# Antibody recognition of a DUF4124 domain

The surface covered by this antibody Fv lies on a DUF4124 domain-containing protein from Betaproteobacteria. A loop bearing lysine, leucine and asparagine runs into a short strand, and beside it a second loop leads from a proline to a strand tryptophan.

Target sequence: MSVFRKCLLLNMLLVVTLSNAEPASWYKWRSKLNAHVTCSQTSPGEGWEQLAQAYLDARCERPKPH

Starting Fv: VH: EVQLVESGGGLVQPGGSLRLSCAASGFTDNFPVMHWVRQAPGKGLEWVAAILASDGKTYYADSVKGRFTISADTSKNTAYLQMNSLRAEDTAVYYCSRVISLYQEEVWGQGTLVTVSS VL: DIQMTQSPSSLSASVGDRVTITCRASQDIEEFLAWYQQKPGKAPKLLIYSASSRASGVPSRFSGSRSGTDFTLTISSLQPEDFATYYCQQDLRPPFTFGQGTKVEIK

Co-folded model of the target and the binder:
């Protein structure tokens, strides 16, 4: 395979891998079953509901700007 | 004052059924969630079931799934535990409890005894 | 299901003793562990929620701590009214399993 063909394949792979993804936001979650609150990017489990405010940090102390 | 009172316990043969009631009084909020917890004589505590009254969603321990049904009548501030296909190992005092979300307080009933014996 | 292993199953202690009870979760439950006190013929009473927070009206001699999936209830100076059975419970998600209990007896 020529050097030119290898460069083209590498460039196409770089374009695919350069997508601009932001880190997932942090949210406060509240258990509907016992009123616990935690900060998480994902559901802590069954019976938990996500609260609306997004945060930048793992302590849910820095609100994400709108 | 807030109070939970269980009723409906008694003696039943294996394979029989009972319905327990948990009547709530003195609460100022809606009836959001209720738990059932049981304790066999001389044994530890076992969580049994919960109901979330806002959407009717129910949760069960594996030991009772398919045999017990938790329900609520919000107009009567009462939760129920329908117990079918009872076994000797279901013999216990059954408590109902609920969380008071302010200050992370819990209210428990006095318990009602269910005895499953031949 | 999340299993809660509590130890010891019983202990004998004198008034004024420091008492430590441990509970281990079979998987990560974050801080969502409660401690209960139960006296004979009574319903359980919540002592500690979220691993280390005292419930309303609970004396400061009761404290809870967490290290990973290991949780500890400590009574810094045992009082006559503290002779009871103690339970841990995970309350992250259902089924909300209890430990087997620890009976604290007067020596």
């Amino acid at each position: 395979m020529s050097v030119f063909r290898k460069c083209l394949l590498l460039n196409m792979l770089l374009v695919v891998t350069l997508s601009n993804a932001e880190p997932a936001s942090w949210y406060k979650w509240r258990s509907k079953l016992n009123a616990h609150v935690t900060c998480s990017q994902t559901s802590p489990g069954e019976g938990w509901e996500q609260l609306a405010q997004a945060y930048l940090d793992a302590r849910c102390e820095r609100p994400k700007p709108h | 004052e807030v109070q939970l009172v269980e009723s409906g316990g008694g003696l039943v043969q294996p394979g029989g059924s009972l319905r327990l009631s948990c009547a709530a009084s003195g609460f100022t909020d809606n009836f959001p969630v209720m738990h059932w917890v049981r304790q066999a004589p001389g044994k530890g505590l076992e969580w049994v079931a919960a109901i979330l009254a806002s959407d009717g969603k129910t949760y069960y321990a594996d030991s009772v799934k398919g045999r017990f049904t938790i329900s609520a009548d919000t107009s009567k501030n009462t939760a129920y535990l329908q117990m079918n296909s009872l076994r000797a190992e279901d013999t216990a005092v059954y408590y109902c409890s609920r969380v008071i979300s302010l200050y992370q307080e819990e209210v428990w009933g006095q318990g009602t005894l269910v005895t499953v014996s031949s | 299901d999340i299993q809660m292993t509590q130890s010891p199953s019983s202990l004998s202690a004198s008034v004024g003793d420091r008492v430590t009870i441990t509970c281990r979760a079979s998987q990560d439950i974050e801080e969502f562990l409660a401690w209960y006190q139960q006296k004979p013929g009574k319903a359980p009473k919540l002592l500690i929620y979220s691993a280390s927070s005292r419930a309303s009206g609970v004396p400061s001699r009761f404290s809870g701590s967490r290290s990973g999936t290991d949780f500890t209830l400590t009574i810094s100076s045992l009082q006559p009214e503290d002779f009871a059975t103690y339970y841990c419970q995970q309350d992250l998600r259902p089924p909300f399993t209890f430990g087997q209990g620890t009976k604290v007896e007067i020596k």

Binder residues carry the prefix H: for the heavy chain or L: for the light chain, and target residues have no prefix. Numbering is sequential along each chain and follows no antibody scheme. All structures here are computed, and every outcome comes from evaluating a modelled interface, not from measurement.

At the start, Leu33 in the first target loop is surrounded by residues from both antibody chains, and its backbone hydrogen-bonds to H:His35. The heavy chain also holds Lys32, while the light chain meets Asn34, the strand residues His36 and Thr38, and Trp48. Each mutant is made from, and compared with, the best design so far, called the working design.

## H:D55E + L:S50H + L:P94S + L:F96Q

H:Asp55 in CDR-H2 forms a salt bridge with Lys32, and L:Ser50 in CDR-L2 grazes His36. In CDR-L3, L:Pro94 and L:Phe96 both rest against Leu33.

Together, the mutations are expected to reduce affinity. The mutant cannot be placed reliably on the target, so its contacts are unknown. Putting polar side chains beside a leucine plausibly costs hydrophobic packing, though no single mutation can be blamed.

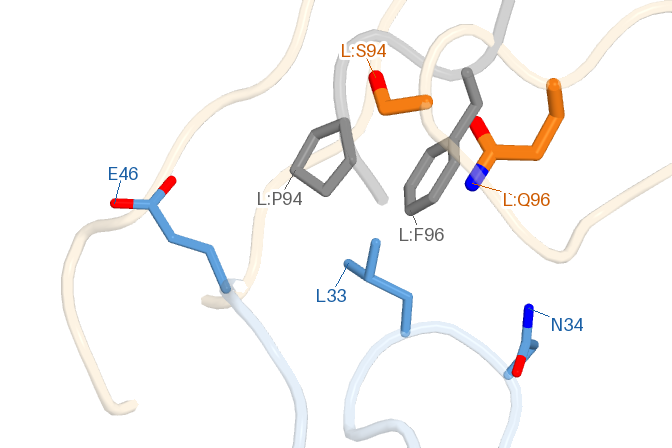
L:F96Q and L:P94S are shown near Leu33, Asn34 and Glu46, with old side chains in gray, new ones in orange and target residues in blue. The close-ups each come from a single predicted structure, whose polar contacts are dashed; some don't hold up in repeat predictions, and the text doesn't count them.

## L:P94Y

Here L:Pro94, part of the wall around Leu33, alone becomes tyrosine.

Predicted binding is weaker, and no dependable arrangement of the complex emerges. The aromatic ring may be too large for the space beside Leu33.

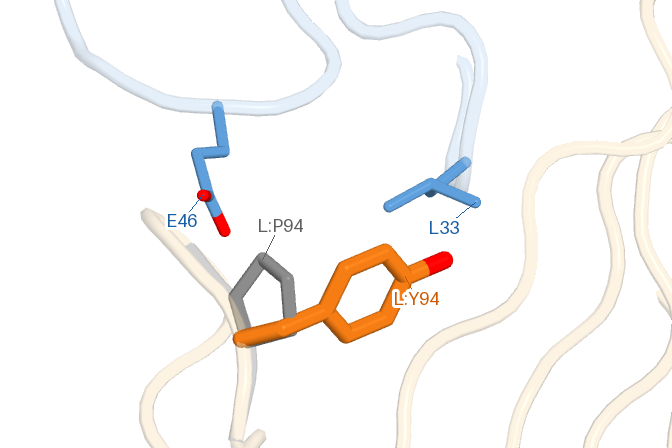
L:P94Y is overlaid on the earlier design's pose, beside Leu33 and Glu46.

## L:L92D

L:Leu92 in CDR-L3 lies against Trp48 and also makes a backbone hydrogen bond with it. Aspartate is similarly branched, but smaller and charged.

The mutation is predicted to destabilize the complex. The resulting geometry is uncertain, but a carboxylate is probably a poor substitute for hydrocarbon against an indole, since it must shed water to be buried.

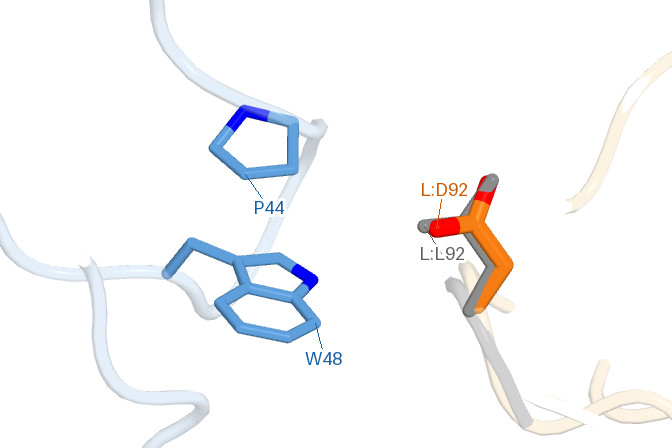
L:L92D is laid onto the earlier design's pose, with Pro44 and Trp48.

## H:V33A + H:Y59K + L:S50E + L:L92K

H:Val33 in CDR-H1 and H:Tyr59 in CDR-H2 both pack against Leu33. L:Ser50 lies at the fringe of His36, and L:Leu92 covers Trp48.

This combination is predicted to be harmful, and its contacts cannot be assigned with confidence. Trimming the valine and introducing lysines could erode the nonpolar cover of both Leu33 and Trp48, although the individual effects are not separable.

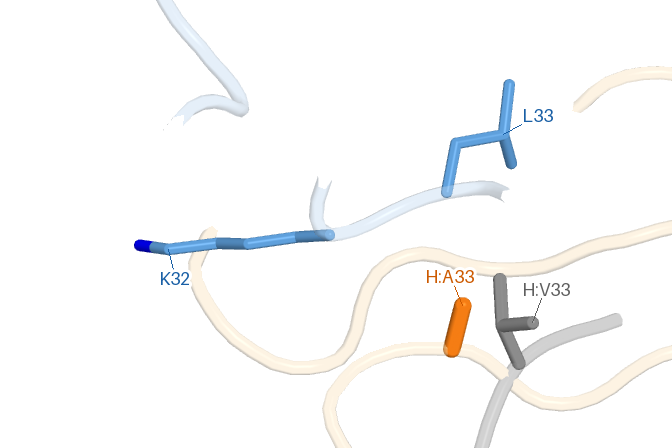
H:V33A is shown with Lys32 and Leu33.

## H:Q104E

H:Gln104 in CDR-H3 only brushes Asn34, Ala35 and His36. Glutamate keeps its shape and adds a negative charge.

Predicted binding is about the same, and the starting Fv remains the working design. H:Glu104 makes no persistent contact with the target, which suggests that the glutamine's glancing contacts contribute little.

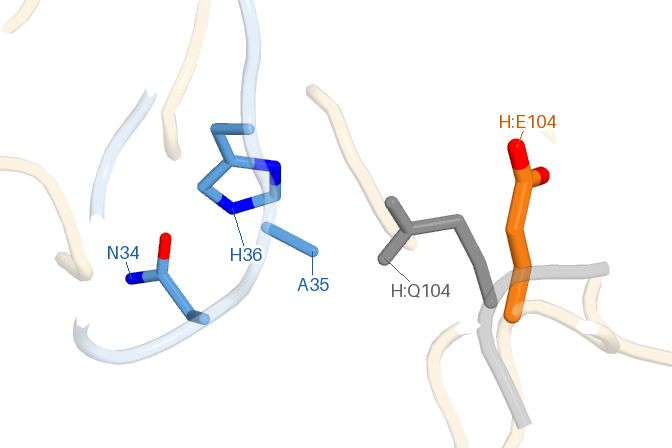
H:Q104E is shown near Asn34, Ala35 and His36.

## L:P94V

The ring of L:Pro94, which sits against Leu33, gives way to valine.

This mutation is expected to enhance affinity, and it enters the working design. L:Val94 itself only skims Leu33 and Glu46, but contacts appear elsewhere: H:Leu52 packs against Leu33, and L:Arg93 hydrogen-bonds to the backbone of Pro44. The benefit may therefore be indirect, with the loop settling differently once the proline is gone. Removing proline is not sufficient, as tyrosine shows, so a compact replacement seems to matter.

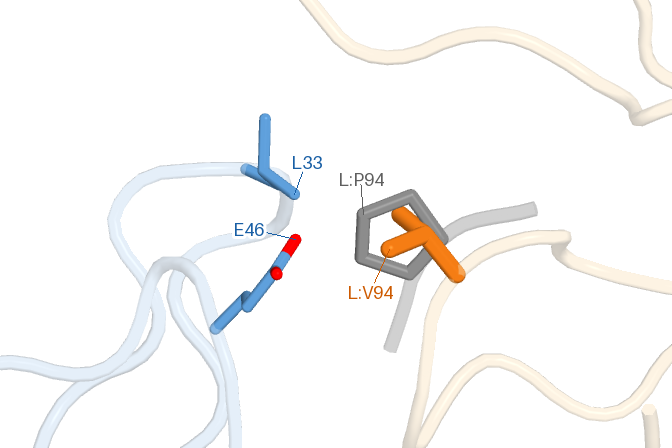
L:P94V is shown beside Leu33 and Glu46.

## L:L92F

L:Leu92, which meets Trp48 through packing and a backbone hydrogen bond, becomes phenylalanine.

Predicted binding is stronger, and the mutation is carried forward. L:Phe92 keeps both interactions with Trp48 and also reaches Pro44. The broader ring probably spans the nonpolar patch formed by proline and tryptophan, a patch that would offer aspartate little.

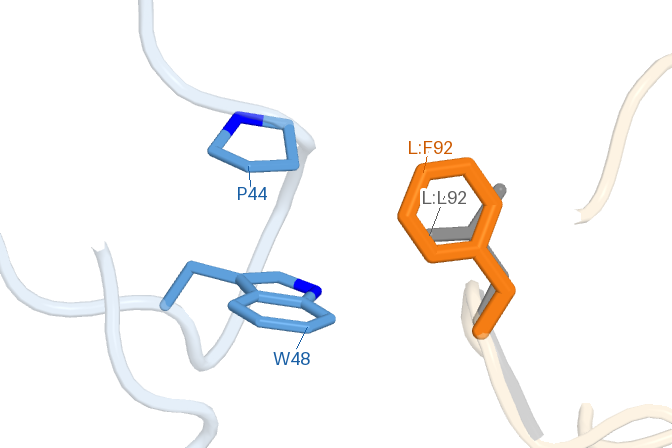
L:L92F is shown with Pro44 and Trp48.

## H:S101L + H:Y103I + L:D91S + L:R93L

In CDR-H3, H:Ser101 has no lasting target contact, while H:Tyr103 lies against Asn34 and His36 in the working design. In CDR-L3, L:Asp91 makes a backbone hydrogen bond with Asn34 and both packs against and hydrogen-bonds to His36. L:Arg93 bonds to the Pro44 backbone.

The set is predicted to stabilize the complex, and all four mutations join the working design. H:Leu101 now packs against Ala35, whereas H:Ile103 loses steady contact with the target. L:Ser91 retains the hydrogen bonds without the packing, and L:Leu93 lightly touches Pro44, Gly45 and Trp48. The bond from H:His35 to the Leu33 backbone disappears. New nonpolar contact may outweigh these losses, but this mutant alone cannot apportion the credit.

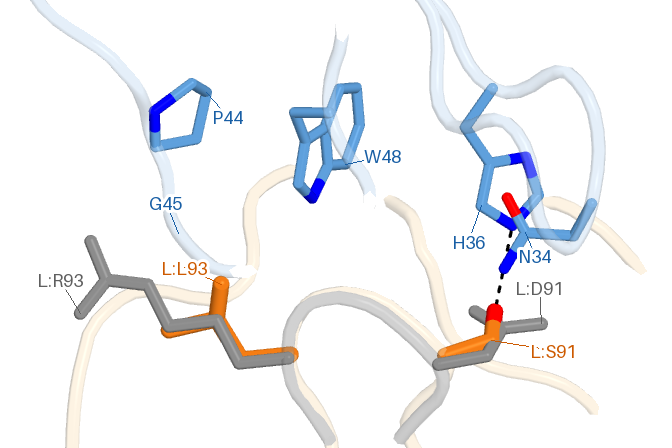
L:D91S and L:R93L are shown with Asn34, His36, Pro44, Gly45 and Trp48.

## L:L93R

L:Leu93, in light contact with Pro44, Gly45 and Trp48, returns to arginine.

The reversal is expected to reduce affinity, so leucine stays. Arginine recovers its hydrogen bond to the Pro44 backbone, and H:Phe31 gains packing against Lys32, Leu33 and Asn34. These gains do not explain the result, though the cost of partly burying a charge might. The comparison does isolate leucine as the preferred residue of the two in this background.

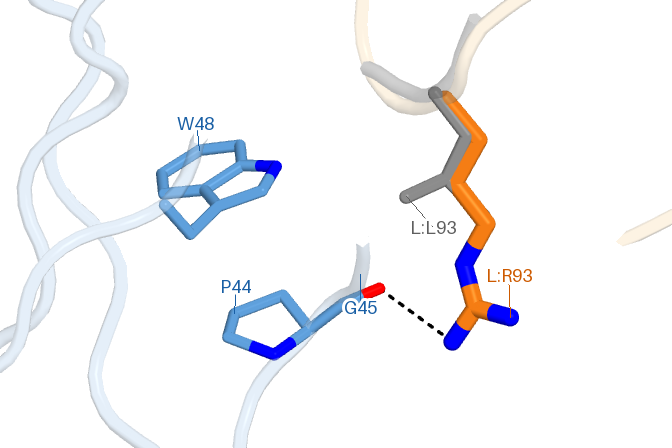
L:L93R is shown near Pro44, Gly45 and Trp48.

## H:L101F + L:F32I + L:S91D + L:F92D

H:Leu101 contacts Ala35, and L:Phe32 in CDR-L1 lies across His36, Thr38 and Trp48. L:Ser91 hydrogen-bonds to Asn34 and His36, while L:Phe92 covers Pro44 and Trp48.

Predicted binding is far weaker, with no trustworthy model of the bound state. Both aromatic partners of Trp48 are removed and adjacent carboxylates enter CDR-L3, which probably disrupts this side of the interface. That reading agrees with the earlier aspartate at L:92, though the other mutations may contribute.

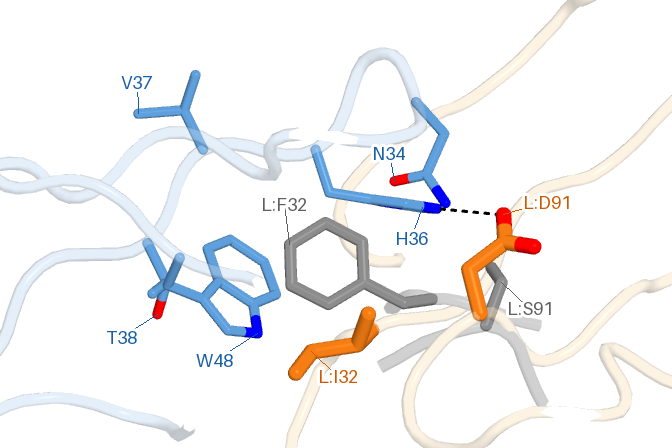
L:F32I and L:S91D are shown with Asn34, His36, Val37, Thr38 and Trp48.

## H:Y59M

In the working design, H:Tyr59 touches both target loops, at Leu33 on one side and Glu46 and Gly47 on the other. Methionine replaces its ring with a flexible nonpolar chain.

The change is predicted to be harmful. H:Met59 still meets Leu33 and Glu46 but no longer Gly47. A flat, rigid ring likely covers the stretch between the loops more completely.

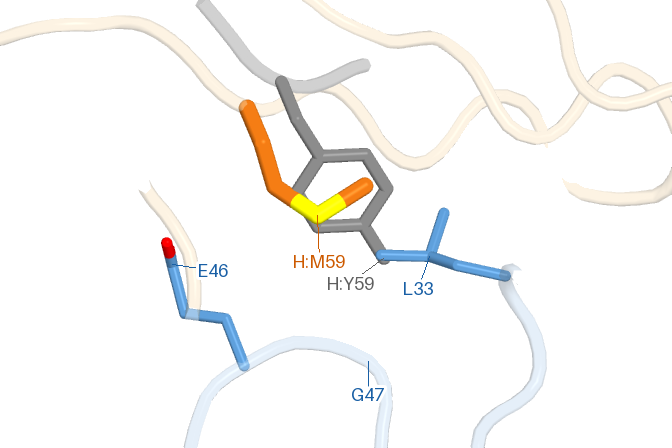
H:Y59M is shown with Leu33, Glu46 and Gly47.

## H:Y59K

The same tyrosine, lying against Leu33, Glu46 and Gly47, now becomes lysine.

This mutation is predicted to destabilize the complex greatly. H:Lys59 packs against Leu33 and Glu46 and forms a salt bridge with the latter, while H:Phe31 gains contact with Leu33, Asn34 and Ala35. However, the Gly47 contact is lost, as is the salt bridge between H:Asp55 and Lys32. Losing the ring probably hurts as it does with methionine, and the broken Lys32 pairing may account for the larger penalty. A new ion pair need not repay what it displaces.

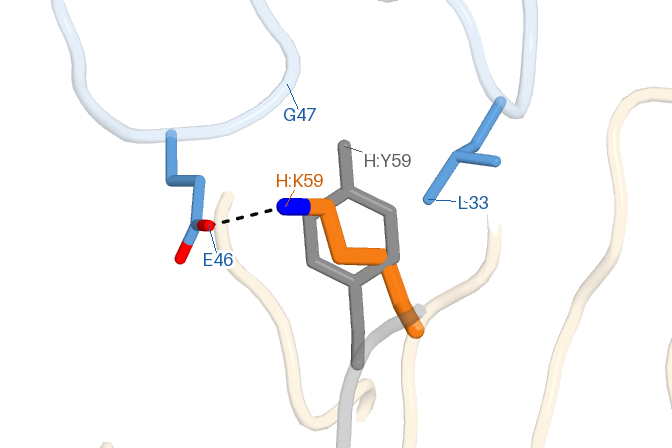
H:Y59K is shown with Leu33, Glu46 and Gly47.

## H:D55G + H:Y59G + L:F92W + L:F96Y

H:Asp55 pairs with Lys32, and H:Tyr59 spans Leu33, Glu46 and Gly47. L:Phe92 rests on Pro44 and Trp48, and L:Phe96 on Leu33.

The combination is expected to reduce affinity sharply, and the mutant's position on the target is unresolved. Glycines can supply neither the salt bridge nor the ring, and they may loosen CDR-H2. Whether the larger light-chain aromatics would be tolerated alone remains unknown.

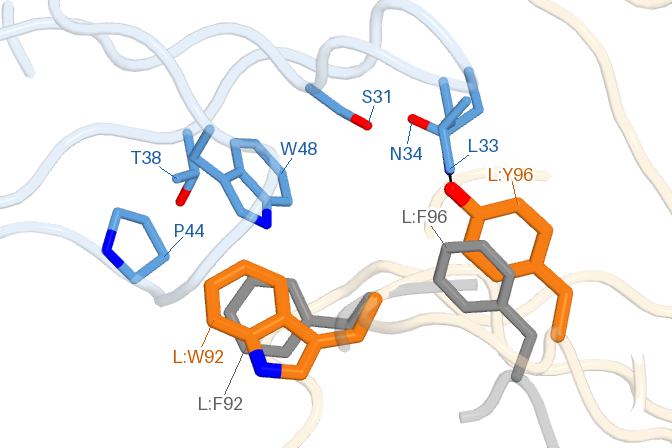
L:F92W and L:F96Y are shown with Ser31, Leu33, Asn34, Thr38, Pro44 and Trp48.

## L:F32H + L:S91F + L:F92A + L:V94G

L:Phe32 contacts His36, Thr38 and Trp48, and L:Phe92 contacts Pro44 and Trp48. L:Ser91 hydrogen-bonds to Asn34 and His36, while L:Val94 just reaches Leu33 and Glu46.

These mutations are predicted to be very harmful, and they leave no well-defined complex to inspect. Plausible causes include reduced nonpolar cover for Trp48, crowding near His36 and a more flexible CDR-L3.

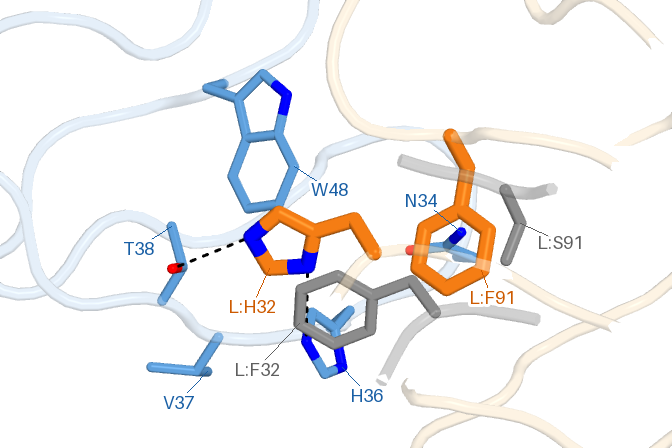
L:F32H and L:S91F are shown with Asn34, His36, Val37, Thr38 and Trp48.

## H:L52F

H:Leu52 in CDR-H2, which lies along Lys32, is enlarged to phenylalanine.

The mutation is predicted to be harmless but of no clear benefit, and the working design keeps leucine. H:Phe52 still packs against Lys32. H:His35 regains its bond to the Leu33 backbone, and both it and H:Ala50 pack against that residue. Either nonpolar side chain appears adequate beside the lysine, and the contacts do not reveal why the gains bring no advantage.

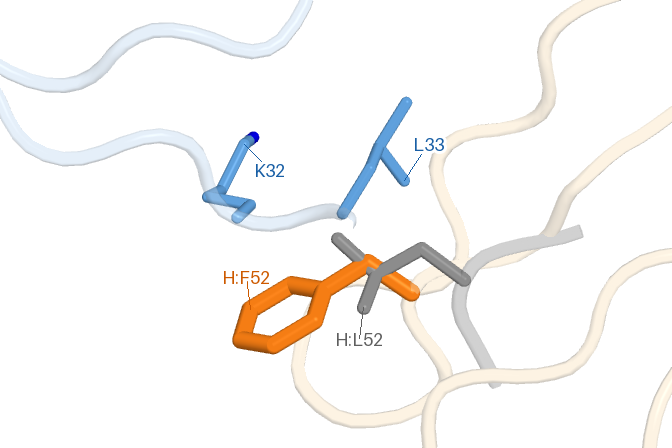
H:L52F is shown beside Lys32 and Leu33.

## L:F92L

L:Phe92, which covers Pro44 and Trp48, reverts to the original leucine.

Predicted binding is weaker, and phenylalanine is retained. Leucine preserves the packing and backbone hydrogen bond with Trp48 but loses Pro44. The same preference thus appears in two backgrounds, supporting the inference that reaching the proline matters.

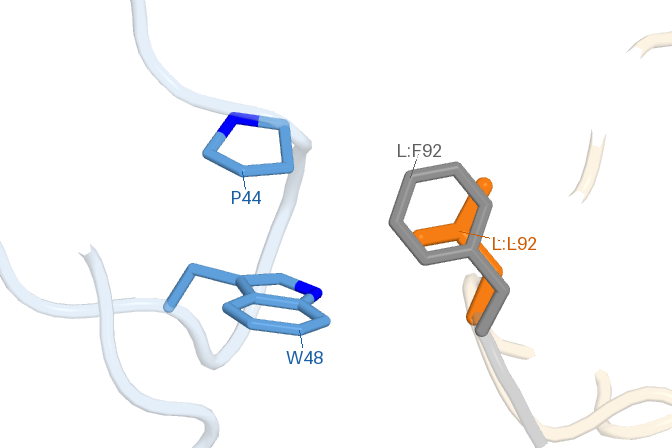
L:F92L is shown with Pro44 and Trp48.

## The final design

The best design overall carries H:S101L + H:Y103I + L:D91S + L:L92F + L:R93L + L:P94V. Its predicted binding is far stronger than that of the starting Fv, and its interface is modelled with confidence.

Final Fv: VH: EVQLVESGGGLVQPGGSLRLSCAASGFTDNFPVMHWVRQAPGKGLEWVAAILASDGKTYYADSVKGRFTISADTSKNTAYLQMNSLRAEDTAVYYCSRVILLIQEEVWGQGTLVTVSS VL: DIQMTQSPSSLSASVGDRVTITCRASQDIEEFLAWYQQKPGKAPKLLIYSASSRASGVPSRFSGSRSGTDFTLTISSLQPEDFATYYCQQSFLVPFTFGQGTKVEIK

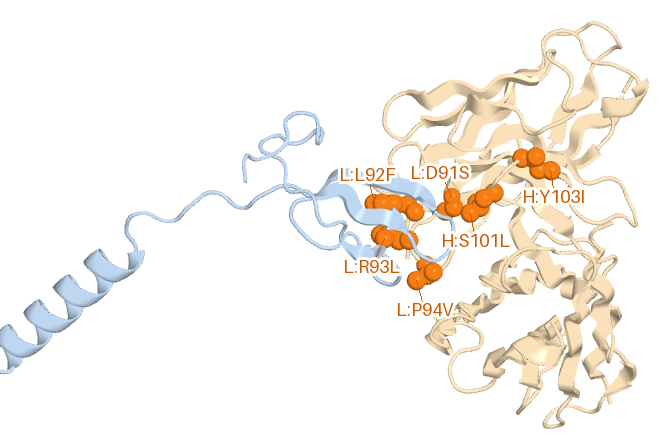
The whole final complex is shown with the target in pale blue, the binder in pale orange and the side chains that differ from the start as orange spheres.

## What this target wants from a binder

The predictions favor nonpolar cover for Leu33 and Trp48. Leu33 is enclosed by H:Val33, L:Phe96 and H:Tyr59, whose ring also extends to Glu46 and Gly47. Trp48 is met by L:Phe32 and L:Phe92, with phenylalanine preferred to leucine at L:92, apparently because it also reaches Pro44. Nearby, leucine is favored over arginine at L:93, and valine over proline or tyrosine at L:94.

Around these centers, the favored design keeps an acid at H:55 and a nonpolar side chain at H:52 for Lys32. It has hydrogen bonds from L:Ser91 to Asn34 and His36 and from L:Glu30 to Thr38, and it places H:Leu101 against Ala35, although none of these three residues is tested alone.

The predictions argue against aspartate at L:92, a bulky ring at L:94, and a flexible or positively charged replacement for H:Tyr59. They also disfavor combinations that strip aromatic residues from around Leu33 or Trp48. On this surface, an added hydrogen bond or salt bridge is not expected to make up for the loss of a well-placed nonpolar side chain.